# Nanobody swaps against a Bacteroidota RING-type domain-containing protein

The target is a RING-type domain-containing protein from Bacteroidota, possibly just one domain of it.

Target sequence: MAEVRIACPKCDWEPDGKPYWSCTCGHVWNTFDTGGRCPACKKQWEWTQCVVHAGGCLAMSPHLDWYRGLDEWLEEEISKIEVIVETS

Starting nanobody, numbered sequentially: EVQLVESGGGLVQAGESLRLSCAASGSDIDDNNIGWYRQPPGKQREGVAAIQIHQGPDYAESVKGRFAISKANAKNTVYLQMNSLRPEDTAVYYCKVWDARGSYWGQGTQVTVSS

Predicted complex (target, then binder):
């Protein structure tokens, strides 16, 4: 079974749940709790920087690229749909 | 349109210093995350130093204590002070700013450190 985990696409650092990311509105939060959306002002952050002082690097990557195994998970879900259609 | 213009690169001897500048237009650097990245010959681009909005600087381990990132908000300019340069610091250095929607790179400035 494919599983989605959160890790930096460049260095594989896994966020630890702490709020490392800032919005222009001043709010600081764990961006992975909200899929990149600032909970205070609703601004969507499409890019997420890795955090060196927490054990990562300085890479700036698309937020979605942090969800490791997402493509495999989606392919698995799509193949379930395709099997249903073919057997119906 | 956001534009970033880097300057200050060049050829220097090991142990010398350089100061890179990145003049921004079309956006206020105080409203953006900012950083410096470099691409050594034949290698992938790597992070050097960055400042997230409302946070202090973060540095790659290889440059801590030698490099300092700063900004002058009145000039809308980001700096990278590079001290005690080594041949392994040879790279094209890029300024980057980013906000929620996207990111912008400068054109790059070559830094070459000879032994």
């Amino acid at each position: 079974m494919a599983e989605v985990r959160i890790a930096c696409p460049k260095c594989d650092w896994e966020p630890d749940g702490k709020p490392y990311w800032s919005c222009t509105c001043g709010h600081v939060w764990n961006t992975f709790d909200t899929g990149g959306r600032c909970p205070a002002c609703k601004k969507q952050w499409e890019w997420t920087q890795c955090v060196v002082h927490a054990g990562g690097c300085l890479a700036m990557s698309p937020h979605l690229d942090w969800y490791r195994g997402l493509d495999e998970w989606l392919e698995e879900e799509i193949s379930k749909i395709e099997v249903i259609v073919e057997t119906s | 349109e956001v534009q970033l213009v880097e300057s200050g690169g060049g050829l220097v001897q090991a142990g010398e210093s350089l100061r890179l500048s990145c003049a921004a237009s079309g956006s206020d650097i105080d409203d953006n995350n900012i950083g410096w990245y470099r691409q050594p010959p034949g290698k992938q681009r790597e992070g050097v130093a960055a400042i997230q909005i409302h946070q202090g600087p973060d540095y790659a381990e290889s440059v801590k204590g030698r490099f300092a990132i700063s900004k002058a908000n009145a000039k809308n300019t980001v700096y990278l002070q590079m001290n005690s340069l080594r041949p392994e610091d040879t790279a094209v250095y890029y300024c980057k700013v980013w906000d929620a929607r996207g990111s912008y790179w400068g054109q790059g400035t070559q830094v070459t450190v000879s032994s």

All structures and binding changes here are computational predictions, not measurements.

## R101W

R101W is predicted to render the binder less potent than the starting design. It trades a flexible, positive CDR3 side chain for a bulky aromatic one. Neither sequence docks in a trustworthy position, so contacts cannot explain the drop. The start remains the running best.

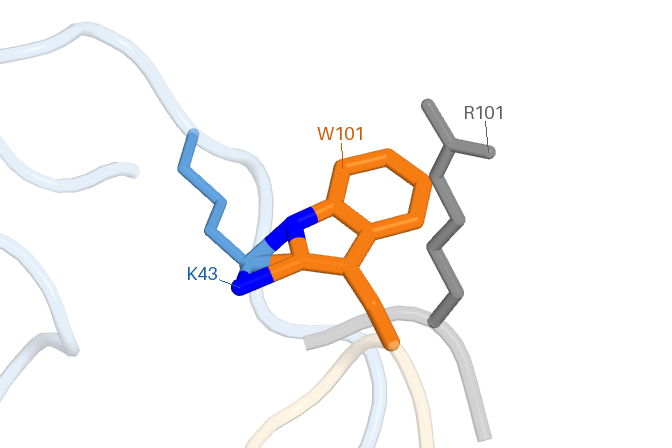
R101W near target K43, with the old side chain gray, the new one orange and target residues blue, as in all close-ups. Here and below, any dashes link polar atoms that lie close in one sampled model; the text follows the consensus of the predictions, so the two can differ.

## D58Q, A100V and R101S

When D58Q, A100V and R101S are modeled together, the complex is destabilized. The mutant loses a negative charge in CDR2 and a positive one in CDR3, and gains a branched side chain. There is still no reliable pose to interpret, and the swaps are dropped.

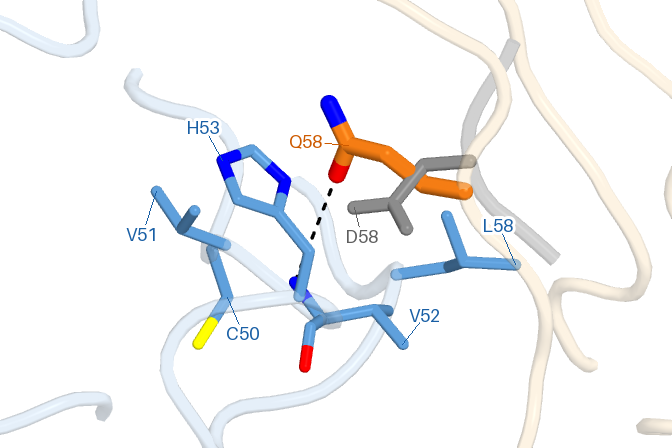
D58Q with target C50, V51, V52, H53 and L58.

## Q55L

With Q55L, the binder's predicted hold on the target tightens. A credible pose now appears, in which the CDR2 leucine rests against target strand residues W21, S22 and V28. Tryptophan and valine offer a greasy surface that plausibly suits leucine better than glutamine's polar amide. This mutant becomes the running best.

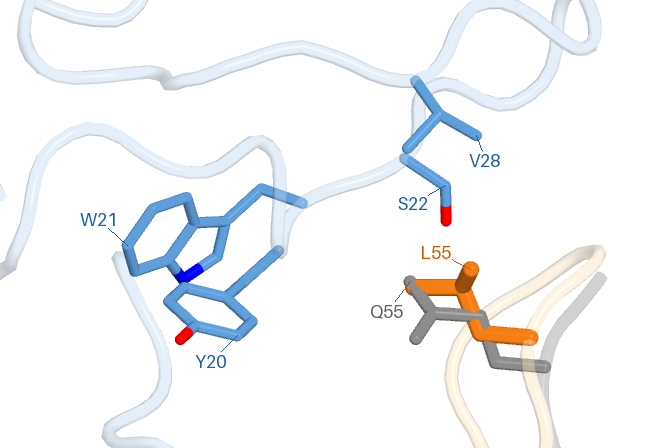
Q55L with target Y20, W21, S22 and V28.

## I53Y and L55V

With I53Y and L55V in place, the binder is predicted to underperform the running best. Binder I53 had a backbone hydrogen bond to target S22 and lay against T24, but the mutant has no dependable pose. Tyrosine may crowd that spot, or valine may be too short to cover leucine's patch. Neither swap is kept.

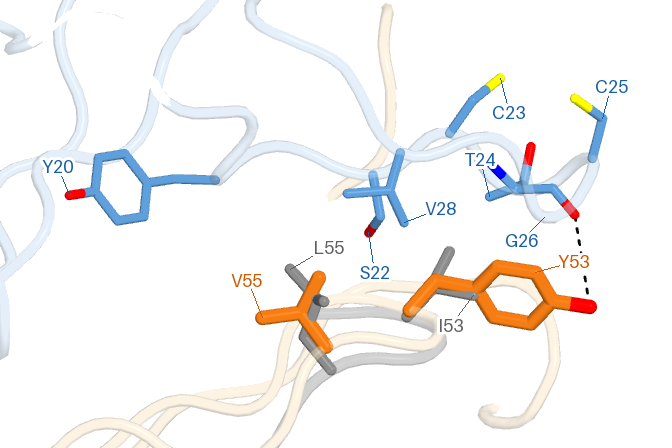
I53Y and L55V with target Y20, S22 to G26, and V28.

## Q52S, I53V and A100G

The Q52S/I53V/A100G mutant is expected to bind much worse, and its placement becomes uncertain. In the running best, binder Q52 hydrogen-bonds to the backbone of target Y20 and S22 and touches W21. Binder A100, in CDR3, nestles against target K43 and W45 and makes a backbone-to-backbone hydrogen bond with E46. All three swaps shorten side chains in contact with the target, so lost reach and packing could both contribute.

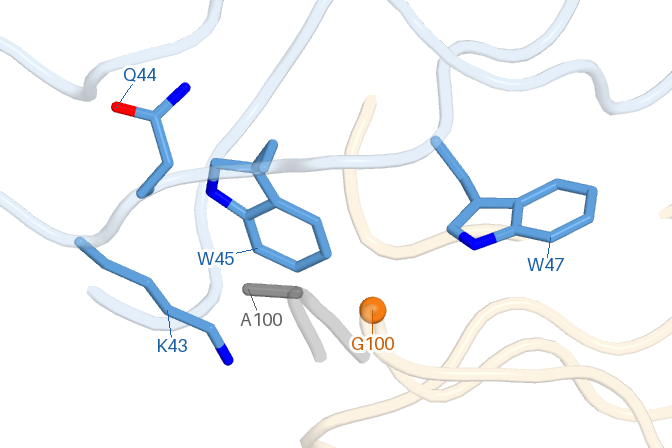
A100G with target K43, Q44, W45 and W47.

## N33Q, Q52L and D58G

The computed call for N33Q, Q52L and D58G is that binding is sharply down, with no convincing pose. Binder N33, in CDR1, only grazed target S22 and W45. Binder D58 did much more, hydrogen-bonding to the backbone of target V52 and H53 and to the H53 side chain, while packing against both residues and L58. Glycine has no side chain for that job, and leucine cannot supply Q52's hydrogen bonds. Either loss could matter.

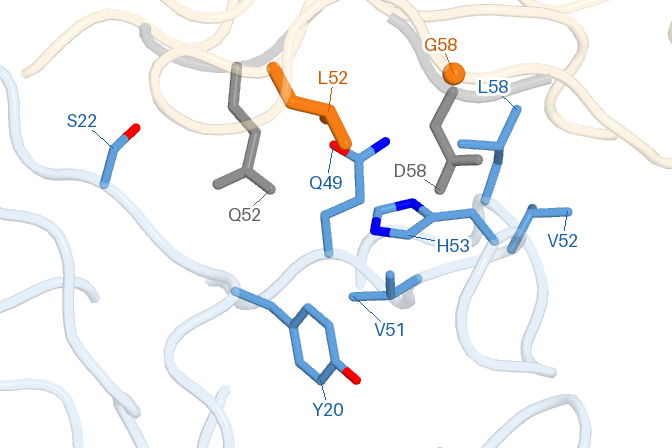
D58G and Q52L, laid onto the earlier pose, near target Y20, S22, Q49, V51 to H53, and L58.

## N32L and W98D

N32L with W98D is predicted to render the binder more potent than the running best. Binder position 32 makes no lasting target contact before or after. In CDR3, W98 lay against target Q49 and M60, whereas the smaller D98 meets W47.

Other contacts shift too. Binder D31, Q52 and I53 pick up packing on target T24, Q49 and W45, respectively. Binder Q52 loses its W21 contact and its S22 hydrogen bond, and L55 leaves target V28. Removing a large ring may let the loops resettle, though neither swap is tested alone. Both go into the running best.

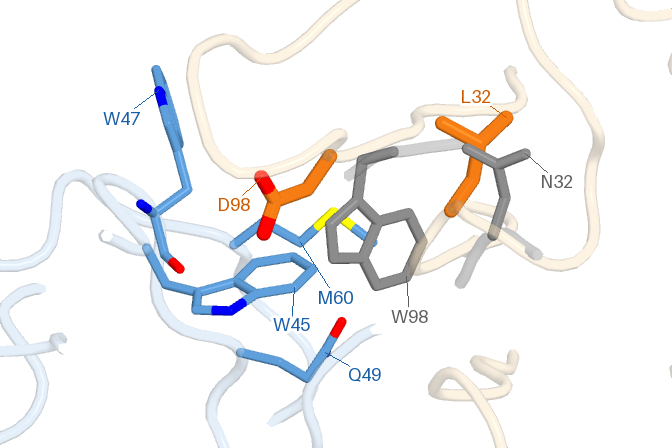
W98D and N32L with target W45, W47, Q49 and M60.

## I29D and H54Q

When I29D and H54Q are modeled, the complex is strongly destabilized and has no clear pose. Binder I29 had no persistent target contact, although a charge there could disturb CDR1. Binder H54, in CDR2, hydrogen-bonded to the backbone of target T24 and lay against G26. Glycine leaves the backbone exposed, which may favor a flat ring over a flexible glutamine.

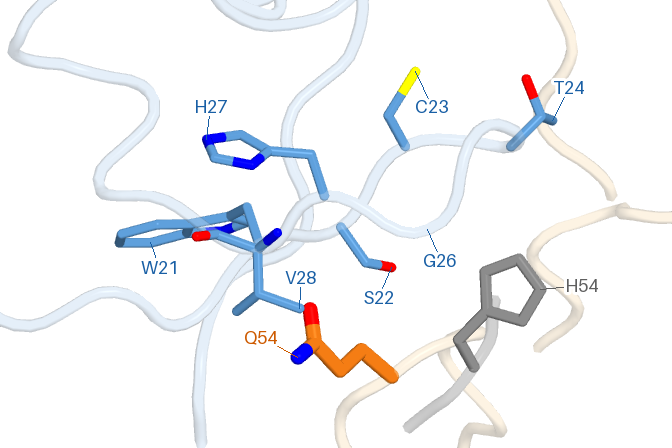
H54Q, laid onto the earlier pose, near target W21 to T24 and G26 to V28.

## Q52S and H54Q

With Q52S and H54Q, the predicted hold loosens greatly and the pose becomes unreliable. In the running best, binder Q52 hydrogen-bonds to the backbone of target Y20 and packs against Q49. Together with H54's bond to target T24, that puts two links to the target backbone at risk.

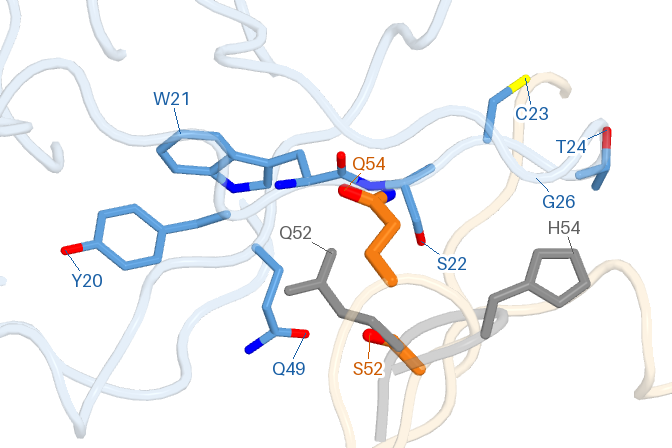
H54Q and Q52S, laid onto the earlier pose, near target Y20 to T24, G26 and Q49.

## I53V, H54Q and A100P

With I53V, H54Q and A100P in place, the modeled binder falls far short of the running best and finds no settled position. Valine offers less surface than binder I53 did to target T24 and W45. Proline restricts the backbone and lacks an amide hydrogen, which could upset A100's pairing with target E46. With H54Q also present, the causes cannot be separated.

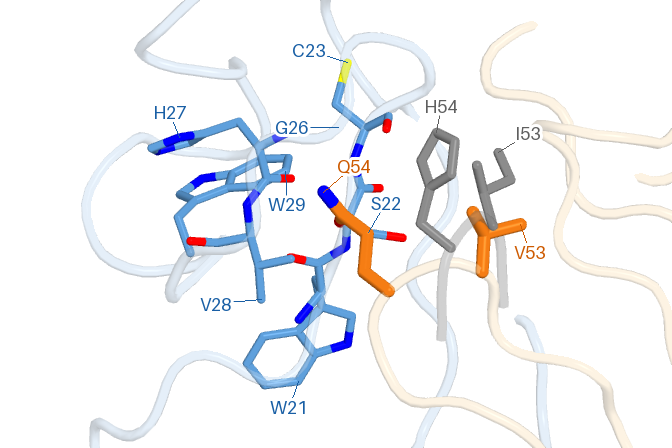
H54Q and I53V, laid onto the earlier pose, near target W21 to C23 and G26 to W29.

## I34E

The I34E mutant is predicted to bind much worse, with no credible pose. Binder I34, in CDR1, only brushes target M60, so lost contact explains little. This position usually points into a nanobody's core, where a charged glutamate could disrupt the support for the loops.

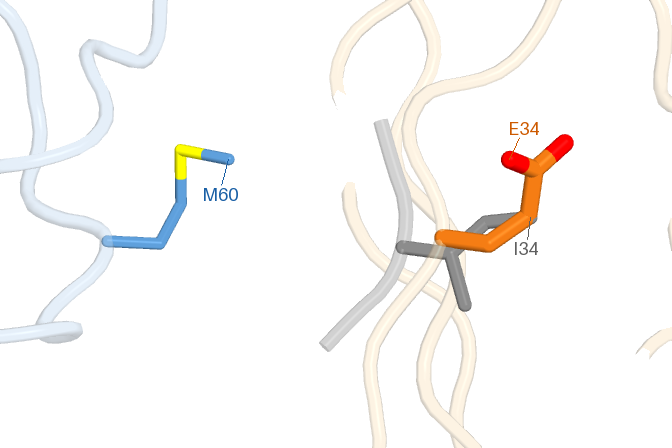
I34E with target M60.

## H54Q

For H54Q alone, the prediction is that binding is far down. The pose that placed the histidine against target T24 and G26 is no longer dependable. Glutamine can also hydrogen-bond, so the ring's shape may be what counts. This swap could by itself account for the earlier losses that included it.

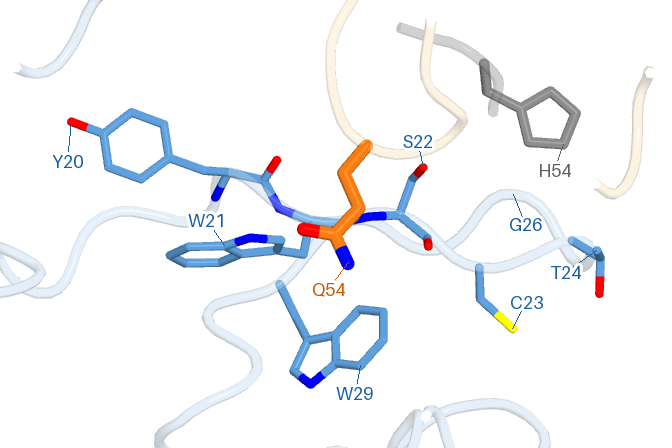
H54Q, laid onto the earlier pose, near target Y20 to T24, G26 and W29.

## N33S, I53V and H54Q

N33S, I53V and H54Q are expected to render the binder far less potent than the running best. Binder N33 had only glancing contact with target W45 and M60, while I53 and H54 held the stretch from target S22 to G26. No firm pose emerges. Since H54Q is so costly alone, this says little about its companions.

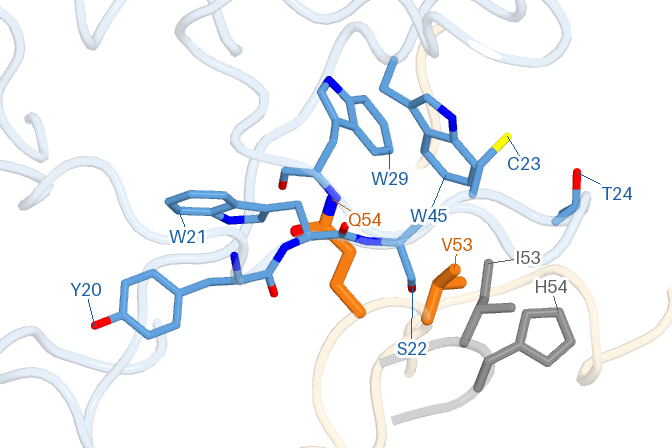
H54Q and I53V, laid onto the earlier pose, near target Y20 to T24, W29 and W45.

## N33S and H54Q

When N33S and H54Q are modeled as a pair, the complex is heavily destabilized and the docking stays uncertain. Keeping binder I53 does not rescue it, and serine at 33 apparently cannot offset losing the histidine beside target G26.

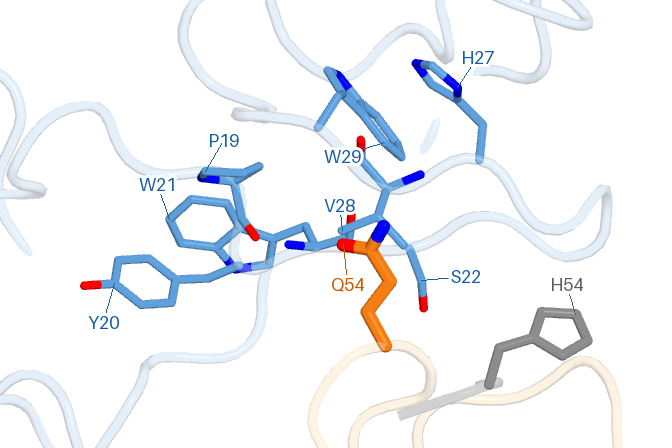
H54Q, laid onto the earlier pose, near target P19 to S22 and H27 to W29.

## A50D, A100L and S103G

With A50D, A100L and S103G, the computed hold loosens markedly, leaving no trustworthy pose. Binder A50, in CDR2, skimmed target Q49 and L58, and aspartate brings a charge to that spot. In CDR3, leucine may overfill A100's place by target K43 and W45, while glycine removes the side chain at 103, where serine met target W47. Any of these could be responsible.

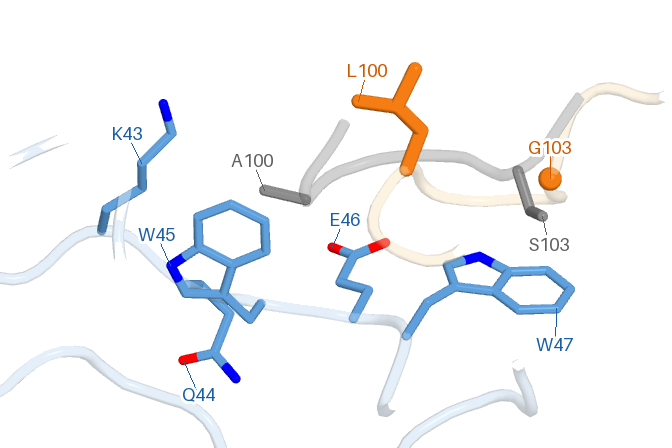
A100L and S103G, laid onto the earlier pose, near target K43 to W47.

## Q52S

With only Q52S in place, the binder is expected to trail the running best by a wide margin, and its pose is unresolved. Serine is polar but probably too short to reach the backbone of target Y20 or lie against Q49 as glutamine does. Since the leucine-containing mutant also lost, this position seems to need both length and a polar tip.

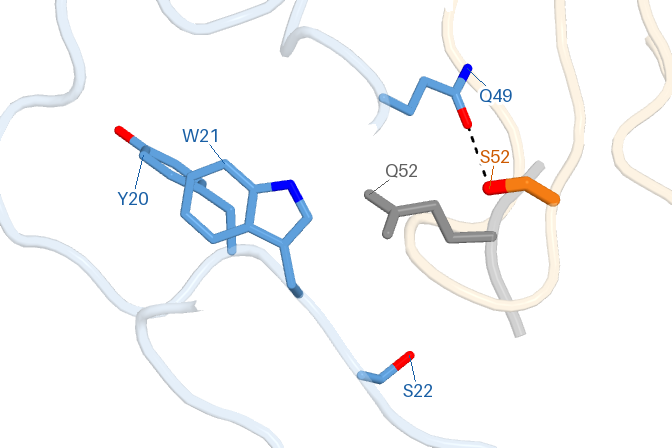
Q52S with target Y20, W21, S22 and Q49.

## N33S, D99L and S103P

The N33S/D99L/S103P mutant is predicted to bind better than the running best. Binder S33 hydrogen-bonds to target S22, where asparagine only grazed W45 and M60. Binder P103 keeps serine's contact with target W47 and adds M60, both good partners for a nonpolar ring. Binder L99, like the aspartate before it, hardly reaches target W45.

Elsewhere, binder Y37 gains a hydrogen bond to target Q49, Q52 recovers its bond to the S22 backbone, and L55 returns to V28. The packing of binder D31, Q52 and I53 on target T24, Q49 and W45, respectively, is lost. The credit belongs to the set, and all three swaps are kept.

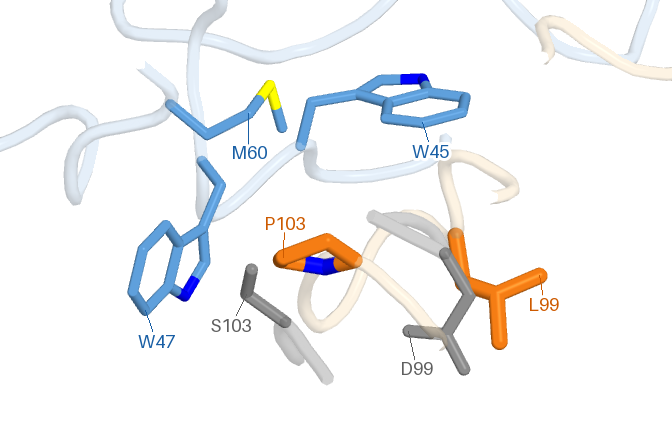
S103P and D99L with target W45, W47 and M60.

## The overall best design

The best design carries N32L, N33S, Q55L, W98D, D99L and S103P. It is predicted to bind far better than the start, with moderate confidence in the interface.

Final sequence: EVQLVESGGGLVQAGESLRLSCAASGSDIDDLSIGWYRQPPGKQREGVAAIQIHLGPDYAESVKGRFAISKANAKNTVYLQMNSLRPEDTAVYYCKVDLARGPYWGQGTQVTVSS

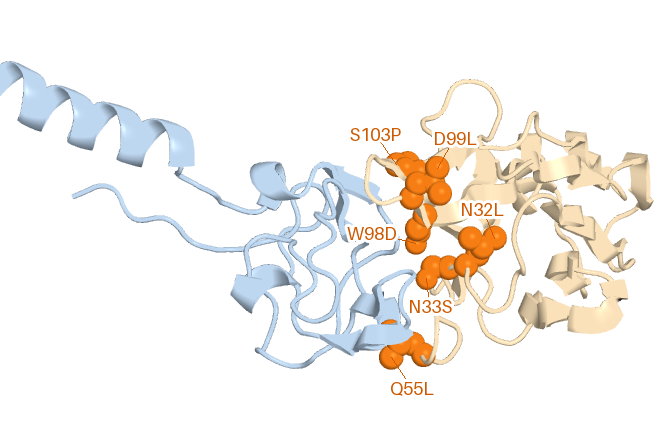
The whole final complex, target pale blue and binder pale orange, with side chains that differ from the start as orange spheres.

## What this target wants

The predictions favor a CDR2 fitted closely to the target from Y20 to V28. Single swaps give the clearest evidence: a long, polar Q52 for the backbone of target Y20 and S22, the H54 ring against target G26, and a hydrophobic L55 on target W21 and V28.

Other preferences rest on contacts and combined swaps, so they are less certain. Binder I53 packs on target T24, and a small, polar S33 bonds to target S22. Binder D58 supplies hydrogen-bond acceptors to target V52 and H53, while framework Y37 bonds to target Q49 and the L58 backbone. In CDR3, the models favor a small A100 by target K43 and W45, its backbone paired with E46, and a compact, nonpolar P103 on target W47 and M60.

They argue against shortening binder Q52, replacing H54 with glutamine, or putting a negative charge at I34. Mutants that change binder I53, D58 or A100 also all fare worse, though always alongside other swaps.